Side-chain replacements in a nanobody designed against ribosomal protein L8

The target is eutherian ribosomal protein L8, possibly a single domain of it: MGRVIRGQRKGAGSVFRAHVKHRKGAARLRAVDFAERHGYIKGIVKDIIHDPGRGAPLAKVVFRDPYRFKKRTELFIAAEGIHTGQFVYCGKKAQLNIGNVLPVGTMPEGTIVCCLEEKPGDRGKLARASGNYATVISHNPETKKTRVKLPSGSKKVISSANRAVVG

The starting nanobody, numbered sequentially along its chain, is: QVQLVESGGGLVQAGGSLRLSCAASGSIGPAYLMGWYRQAPGKQRELVATISPRNITNYADSVKGRFTISRDNAKNTVYLQMNSLKPEDTAVYYCRHIYRKGGGYEDYWGQGTQVTVSS

A model of the two together, with the target as the first chain:
């Protein structure tokens, strides 16, 4: 049987990575860090980029590295209404404002989000397409879980620590 | 300080309708999120409906299709049209307004209005 065919390509990184490398850099949230877990970090939108594949617009956001003398650039899904020169804030203590990134557990029920993490720290996997959003439905503080409604209409229970962009 | 005033509650027979309203005073602009919650005796307060600034709505499964939330930003007011009421809808209904503040958000709650649905 042809089972070996699937496995024979695991070690050839060029095949698995070629698909990703031929597209613009994937939009994703910052890697979670101390600043996001305990406060917030400020970035500035330097550019709005349209995906050649006609997906959601992307925002090039520049942050000062909290530990080094340098700037780091991240590529975010551009929430509706953000613009070049706008500050965005990422973290547990960030204001509930469009374009900011917060853990869903800090958001009230009814909040509209995009670029929602499926697992804590995966940097955003859900609700990424143009016009798509998820809705925060409820929280369970005892289990630290949050129920969300996905663009499909289906409901999913995720960790309250999962982050999303406020839309 | 923002103060919320609810109105429209009362006694109604099953199958009937009520319209709740909740106006805010003392705020500079409209709330970011507006919503309705309810609490029946001996039960925890539960979400009924929310509405975003862009009129995106969210409903509890138990009221979907029967209740309609709406908002008037000029009056900083939220409404809940409740149709096809059932005895299990009997509760104190609370309105909630959520405002943006530095460091997250701040919310305000109304005093509650009683809705009683008799069979």
């Amino acid at each position: 049987m042809g089972r070996v065919i699937r496995g024979q390509r695991k070690g050839a990184g060029s095949v698995f990575r070629a698909h990703v490398k031929h597209r613009k850099g994937a939009a994703r949230l910052r890697a979670v860090d101390f600043a996001e877990r305990h406060g917030y970090i400020k970035g500035i939108v330097k550019d709005i980029i349209h995906d050649p594949g006609r997906g959601a617009p992307l925002a090039k956001v520049v942050f000062r590295d909290p530990y080094r003398f340098k700037k780091r650039t991240e590529l975010f899904i551009a929430a509706e209404g953000i613009h070049t020169g706008q500050f965005v804030y990422c973290g547990k203590k960030a204001q509930l404002n469009i374009g900011n990134v917060l853990p869903v557990g800090t958001m009230p029920e009814g909040t509209i989000v995009c670029c929602l993490e499926e697992k804590p720290g995966d940097r955003g996997k859900l609700a990424r397409a143009s016009g798509n959003y998820a809705t925060v439905i409820s929280h369970n503080p005892e289990t630290k879980k949050t129920r969300v409604k996905l663009p499909s209409g289906s409901k999913k229970v995720i960790s309250s620590a999962n982050r999303a962009v406020v839309g | 300080q923002v103060q919320l005033v609810e109105s429209g509650g009362g006694l109604v027979q099953a199958g009937g309708s009520l319209r709740l309203s909740c106006a805010a005073s003392g705020s500079i602009g409209p709330a970011y999120l507006m919503g309705w919650y309810r609490q029946a005796p001996g039960k925890q307060r539960e979400l009924v409906a929310t509405i975003s600034p862009r009129n995106i709505t969210n409903y509890a499964d138990s009221v979907k299709g029967r209740f309609t939330i709406s908002r008037d930003n000029a009056k900083n007011t939220v409404y809940l049209q409740m149709n096809s009421l059932k005895p299990e809808d009997t509760a104190v209904y609370y309105c909630r307004h959520i405002y943006r503040k530095g460091g997250g958000y701040e919310d305000y709650w109304g005093q509650g209005t009683q809705v009683t649905v008799s069979s």

All structures and binding effects described here are computed rather than measured.

In trial 1, for the R96H variant, binding to the target probably deteriorates sharply. R96, in the binder's CDR3, forms a salt bridge with target E109, whereas the shorter, mostly neutral histidine finds no stable partner. Binder R100 also loses contact with target Q95, and binder G104 loses its backbone hydrogen bond to target L96, so the cost may reflect a wider disturbance of CDR3.

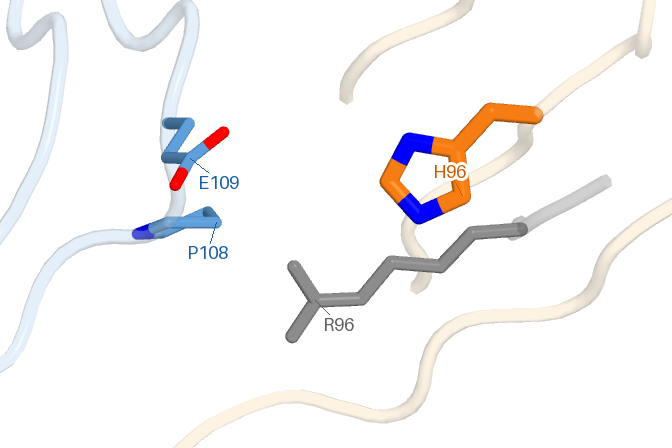
R96H near target P108 and E109, with the old side chain in gray, the new one in orange and target residues in blue. Each close-up shows one of several predicted models, with close polar atoms joined by dashes; only those that persist from model to model count as bonds in the text.

In trial 2, what Y32L+R54K+G103P does in the model is greatly reduce binding. In the parent sequence, Y32 of CDR1 rests against target L96, R54 of CDR2 pairs with target E80 and hydrogen-bonds to the backbone of target G167, and G103 of CDR3 grazes target K93, A94 and Q95. The variant cannot be placed reliably on the target, and no single replacement can be blamed.

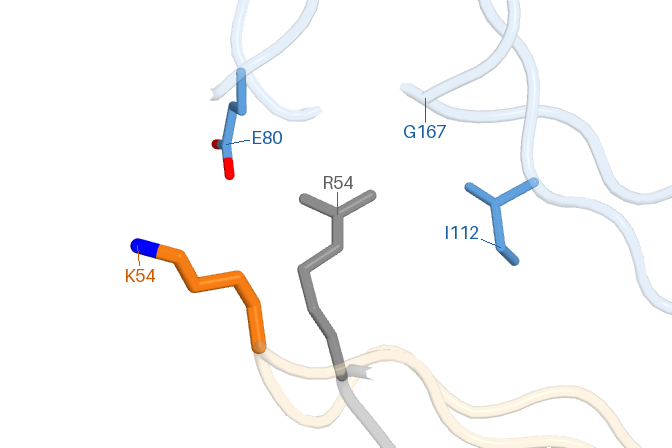
R54K with target E80, I112 and G167.

In trial 3, the computed affinity of R54G+R100T+G103N is on par with that of the parent sequence, which is retained. Glycine gives up the contacts of R54, and T100 still lies against target Q95, L96 and N97 but lacks the arginine's hydrogen bond to N97. Binder N103 reaches target K93. The R96 salt bridge and the G104 backbone bond disappear, while binder T50 and N58 gain hydrogen bonds to target G110 and T135, so gains may offset losses.

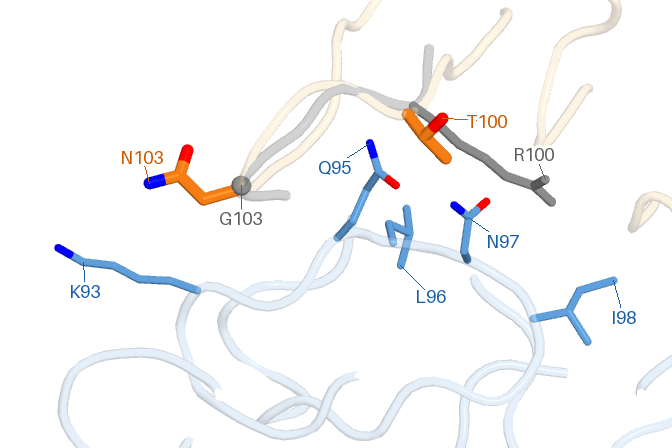
R100T+G103N with target K93, Q95, L96, N97 and I98.

In trial 4, R100H probably leaves the binder holding the target more tightly, and the variant becomes the parent sequence. The histidine keeps contact with target Q95 and N97, and exchanges the hydrogen bond to N97 for one to the backbone of target L96. A compact side chain may suit this uncharged stretch of loop better than a long, flexible arginine.

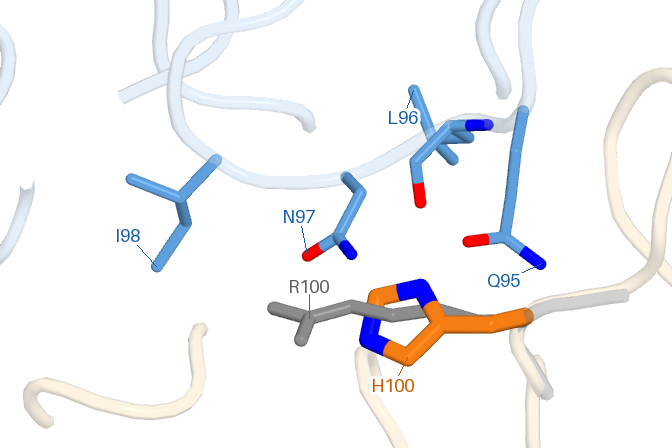
R100H with target Q95, L96, N97 and I98.

In trial 5, for the Y32K variant, predicted binding deteriorates severely. The binder's tyrosine lies against target L96, and with lysine no dependable binding arrangement emerges. A charge is plausibly unwelcome beside this hydrophobic part of the target.

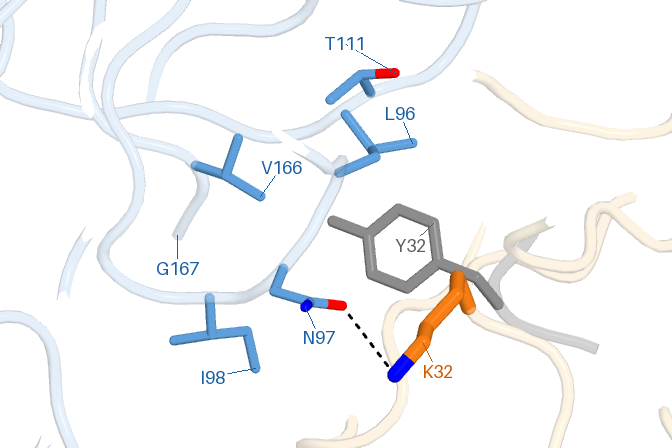
Y32K with target L96, N97, I98, T111, V166 and G167.

In trial 6, the expected effect of K101V is to reduce binding substantially. K101 in CDR3 only brushes target Q95. The valine's backbone hydrogen-bonds to Q95, while binder H100 loses its contact with that residue. These small shifts do not explain so large a loss.

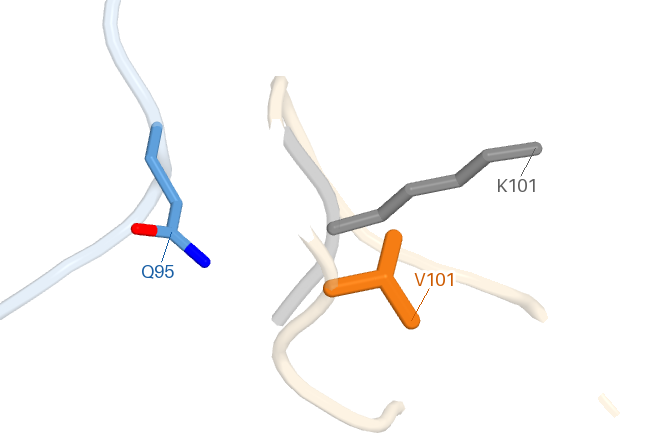
K101V with target Q95.

In trial 7, the affinity of Y32L+R54N+I98V declines steeply in silico relative to the parent sequence. Binder L32 still contacts target L96, and N54 keeps a hydrogen bond to the backbone of target E80. In CDR3, however, valine at position 98 scarcely reaches target P108, against which the larger isoleucine sits. Hydrogen bonds from binder Y37 to target E109 and from H100 to target L96 are lost, although others form along CDR2. Looser hydrophobic packing may contribute, but the trial does not separate the replacements.

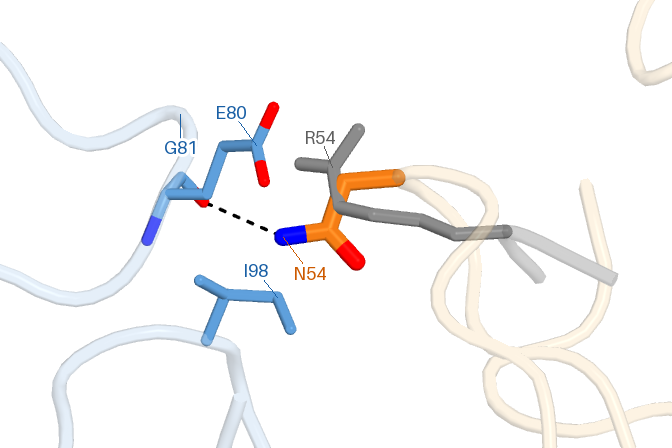
R54N with target E80, G81 and I98.

In trial 8, L33Y+G103S+G104D probably leaves the binder attached far less tightly. In the parent sequence, L33 of CDR1 lies against target G110 and T111, G103 skims the target loop around A94, and G104 bonds backbone to backbone with target L96. The variant has no trustworthy modelled position. Crowding by the tyrosine or loss of glycine flexibility could be responsible.

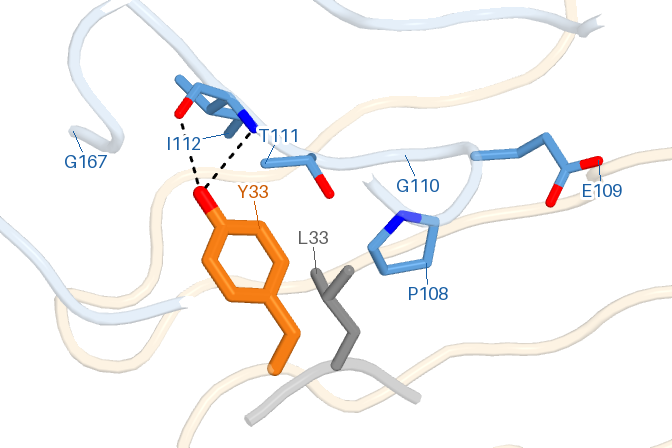
L33Y with target P108, E109, G110, T111, I112 and G167.

In trial 9, for the S52N variant, binding probably improves, and the replacement is carried forward. S52 in CDR2 makes only glancing contact with target I112, whereas the longer asparagine hydrogen-bonds to the backbone of target G167. Binder Y32 gains contact with target V166, binder L47 takes over from L33 against target G110, and an unfavorable approach of binder K64 to target K149 disappears. The amide's reach may help the binder settle into this arrangement.

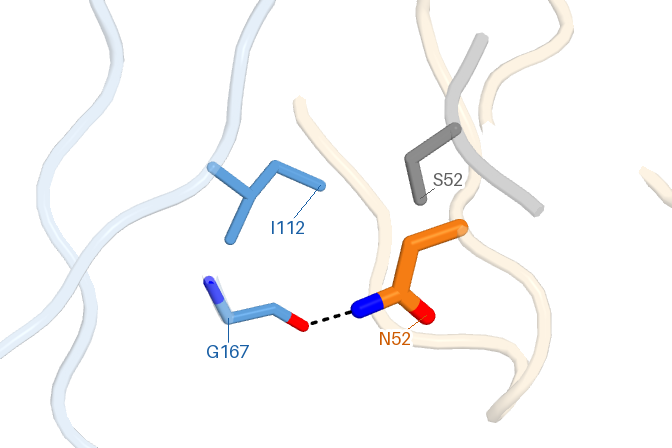
S52N with target I112 and G167.

In trial 10, what Y105N does, according to the prediction, is reduce binding. Y105 in CDR3 spans target L96 and P108. The asparagine stays against L96 and hydrogen-bonds to its backbone but leaves P108, and binder G104 shifts its backbone bond from target L96 to Q95. A small polar group appears to be a poor substitute for a ring on this nonpolar surface.

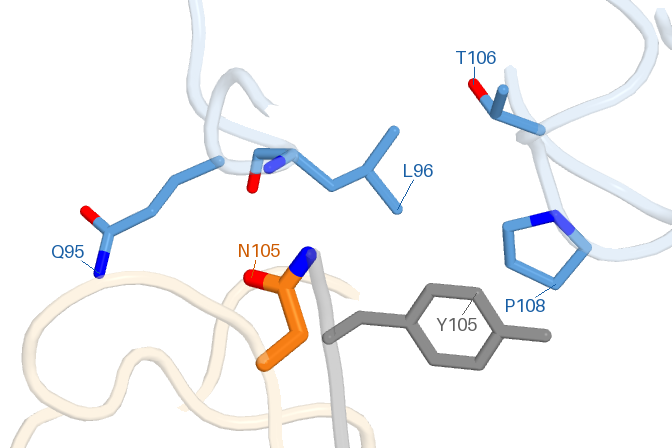
Y105N with target Q95, L96, T106 and P108.

In trial 11, the modelled affinity of N52T+P53L+T57S, all in CDR2, falls below that of the parent sequence. T52 lies against target I112 instead of bonding to target G167. L53 loses the proline's contact with target I98, and S57 loses a marginal one with I112. Binder Y37 and T50 also give up hydrogen bonds to the backbone of target E109 and G110. The result fits a useful role for N52, although removing the proline may also reshape the loop.

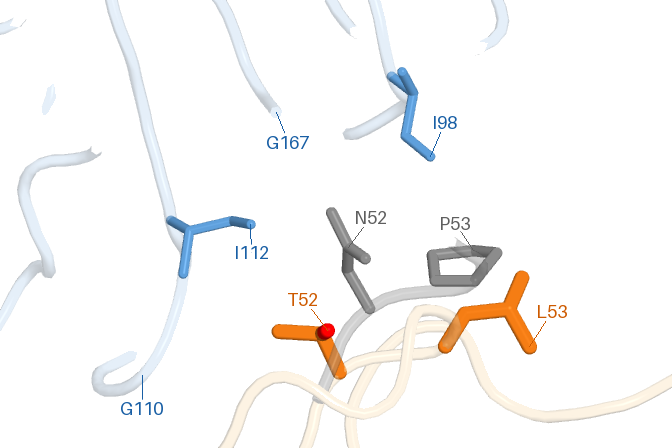
N52T+P53L with target I98, G110, I112 and G167.

In trial 12, T50N+G104L+Y105I is predicted to leave the binder gripping the target much less tightly. The replacements alter T50 of CDR2, which nestles against target G110 and bonds to its backbone, together with the CDR3 pair that holds target L96 and P108. The variant's placement is too uncertain to show which change matters.

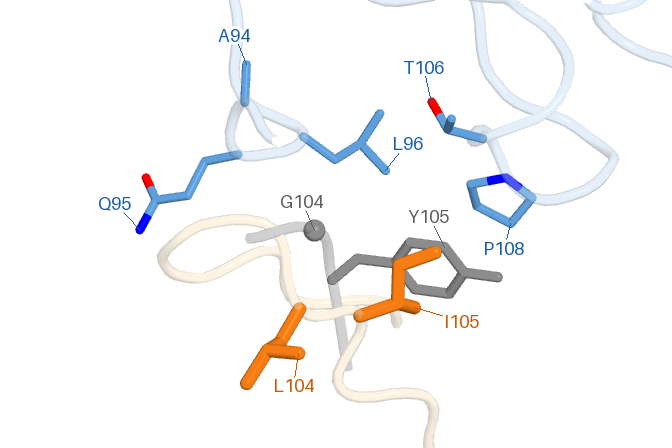
G104L+Y105I, laid onto the pose of the parent sequence, with target A94, Q95, L96, T106 and P108.

In trial 13, for the R54N+H100P+G102R variant, computed binding improves, and it becomes the parent sequence. R54 by now merely rests against target E80 and G81, whereas N54 hydrogen-bonds to the E80 backbone. P100 preserves the histidine's contacts with target Q95 and N97 and may stiffen CDR3. R102, like the glycine, hardly meets target Q95. Credit cannot be apportioned, particularly as R54N also appears in the poorly performing variant of trial 7.

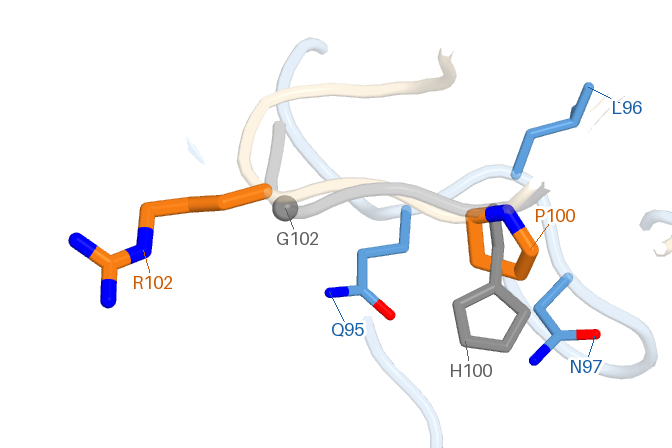
H100P+G102R with target Q95, L96 and N97.

In trial 14, what Y32L does in the model is leave binding about as it was, and the tyrosine is kept. Y32 contacts target L96, I98 and V166 and hydrogen-bonds to the backbone of target G167. Leucine covers the same hydrophobic residues and adds target N97, although neither it nor binder N52 bonds to G167. Nonpolar bulk seems sufficient in this background, which suggests that the losses in trials 2 and 7 depend on the accompanying replacements or the earlier parent sequences.

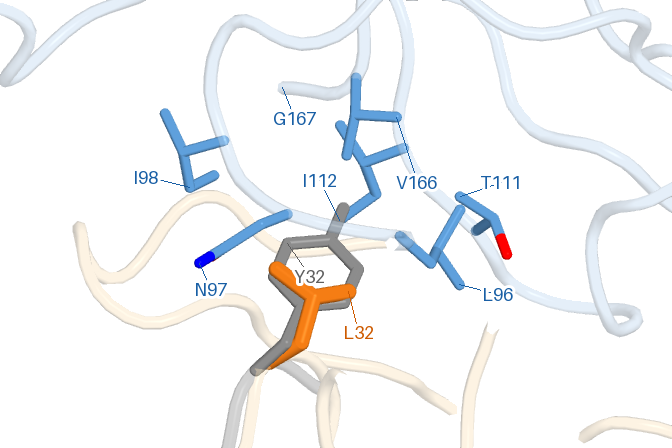
Y32L with target L96, N97, I98, T111, I112, V166 and G167.

In trial 15, the R102T variant's predicted affinity is level with that of the parent sequence, and the replacement is not adopted. Both side chains only skirt target Q95, so the arginine's charge appears dispensable.

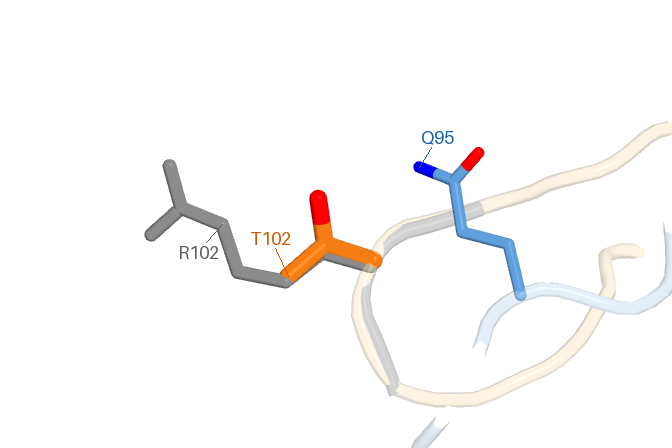
R102T with target Q95.

The best design is that of trial 13, which differs from the start by S52N+R54N+R100P+G102R. It has a confidently modelled interface and is predicted to bind far better than the starting nanobody.

Its sequence is: QVQLVESGGGLVQAGGSLRLSCAASGSIGPAYLMGWYRQAPGKQRELVATINPNNITNYADSVKGRFTISRDNAKNTVYLQMNSLKPEDTAVYYCRHIYPKRGGYEDYWGQGTQVTVSS

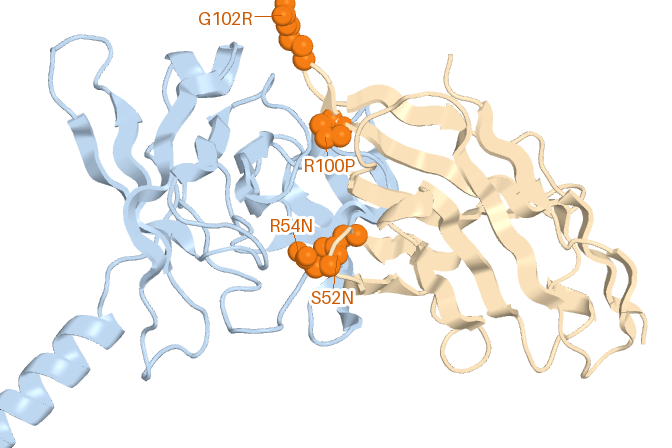
The final complex, with the target in pale blue, the binder in pale orange and side chains that differ from the start as orange spheres.

Overall, the predictions favor nonpolar coverage of the target's loops combined with hydrogen bonds to their backbone. Binder position 32 suits tyrosine or leucine against target L96, I98 and V166, while binder Y105 and I98 cover target P108. A compact histidine or proline suits position 100 beside target Q95 and N97, and G104 pairs with the backbone of target L96. In CDR2, asparagine is favored at position 52 for reaching target G167, and short polar residues at 50 and 54 bond to the backbone of target G110 and E80. Binder I56 against target I112 and Y133, N58 against target T135 and K149, and the salt bridge from D61 to target K155 extend the interface but remain untested.

Position 102 accepts arginine or threonine alike. The predictions disfavor lysine at 32, histidine at 96, valine at 101 and asparagine at 105. Replacing binder L33, T50, P53, I98 or G104 also warrants caution, although the evidence there comes only from combined replacements.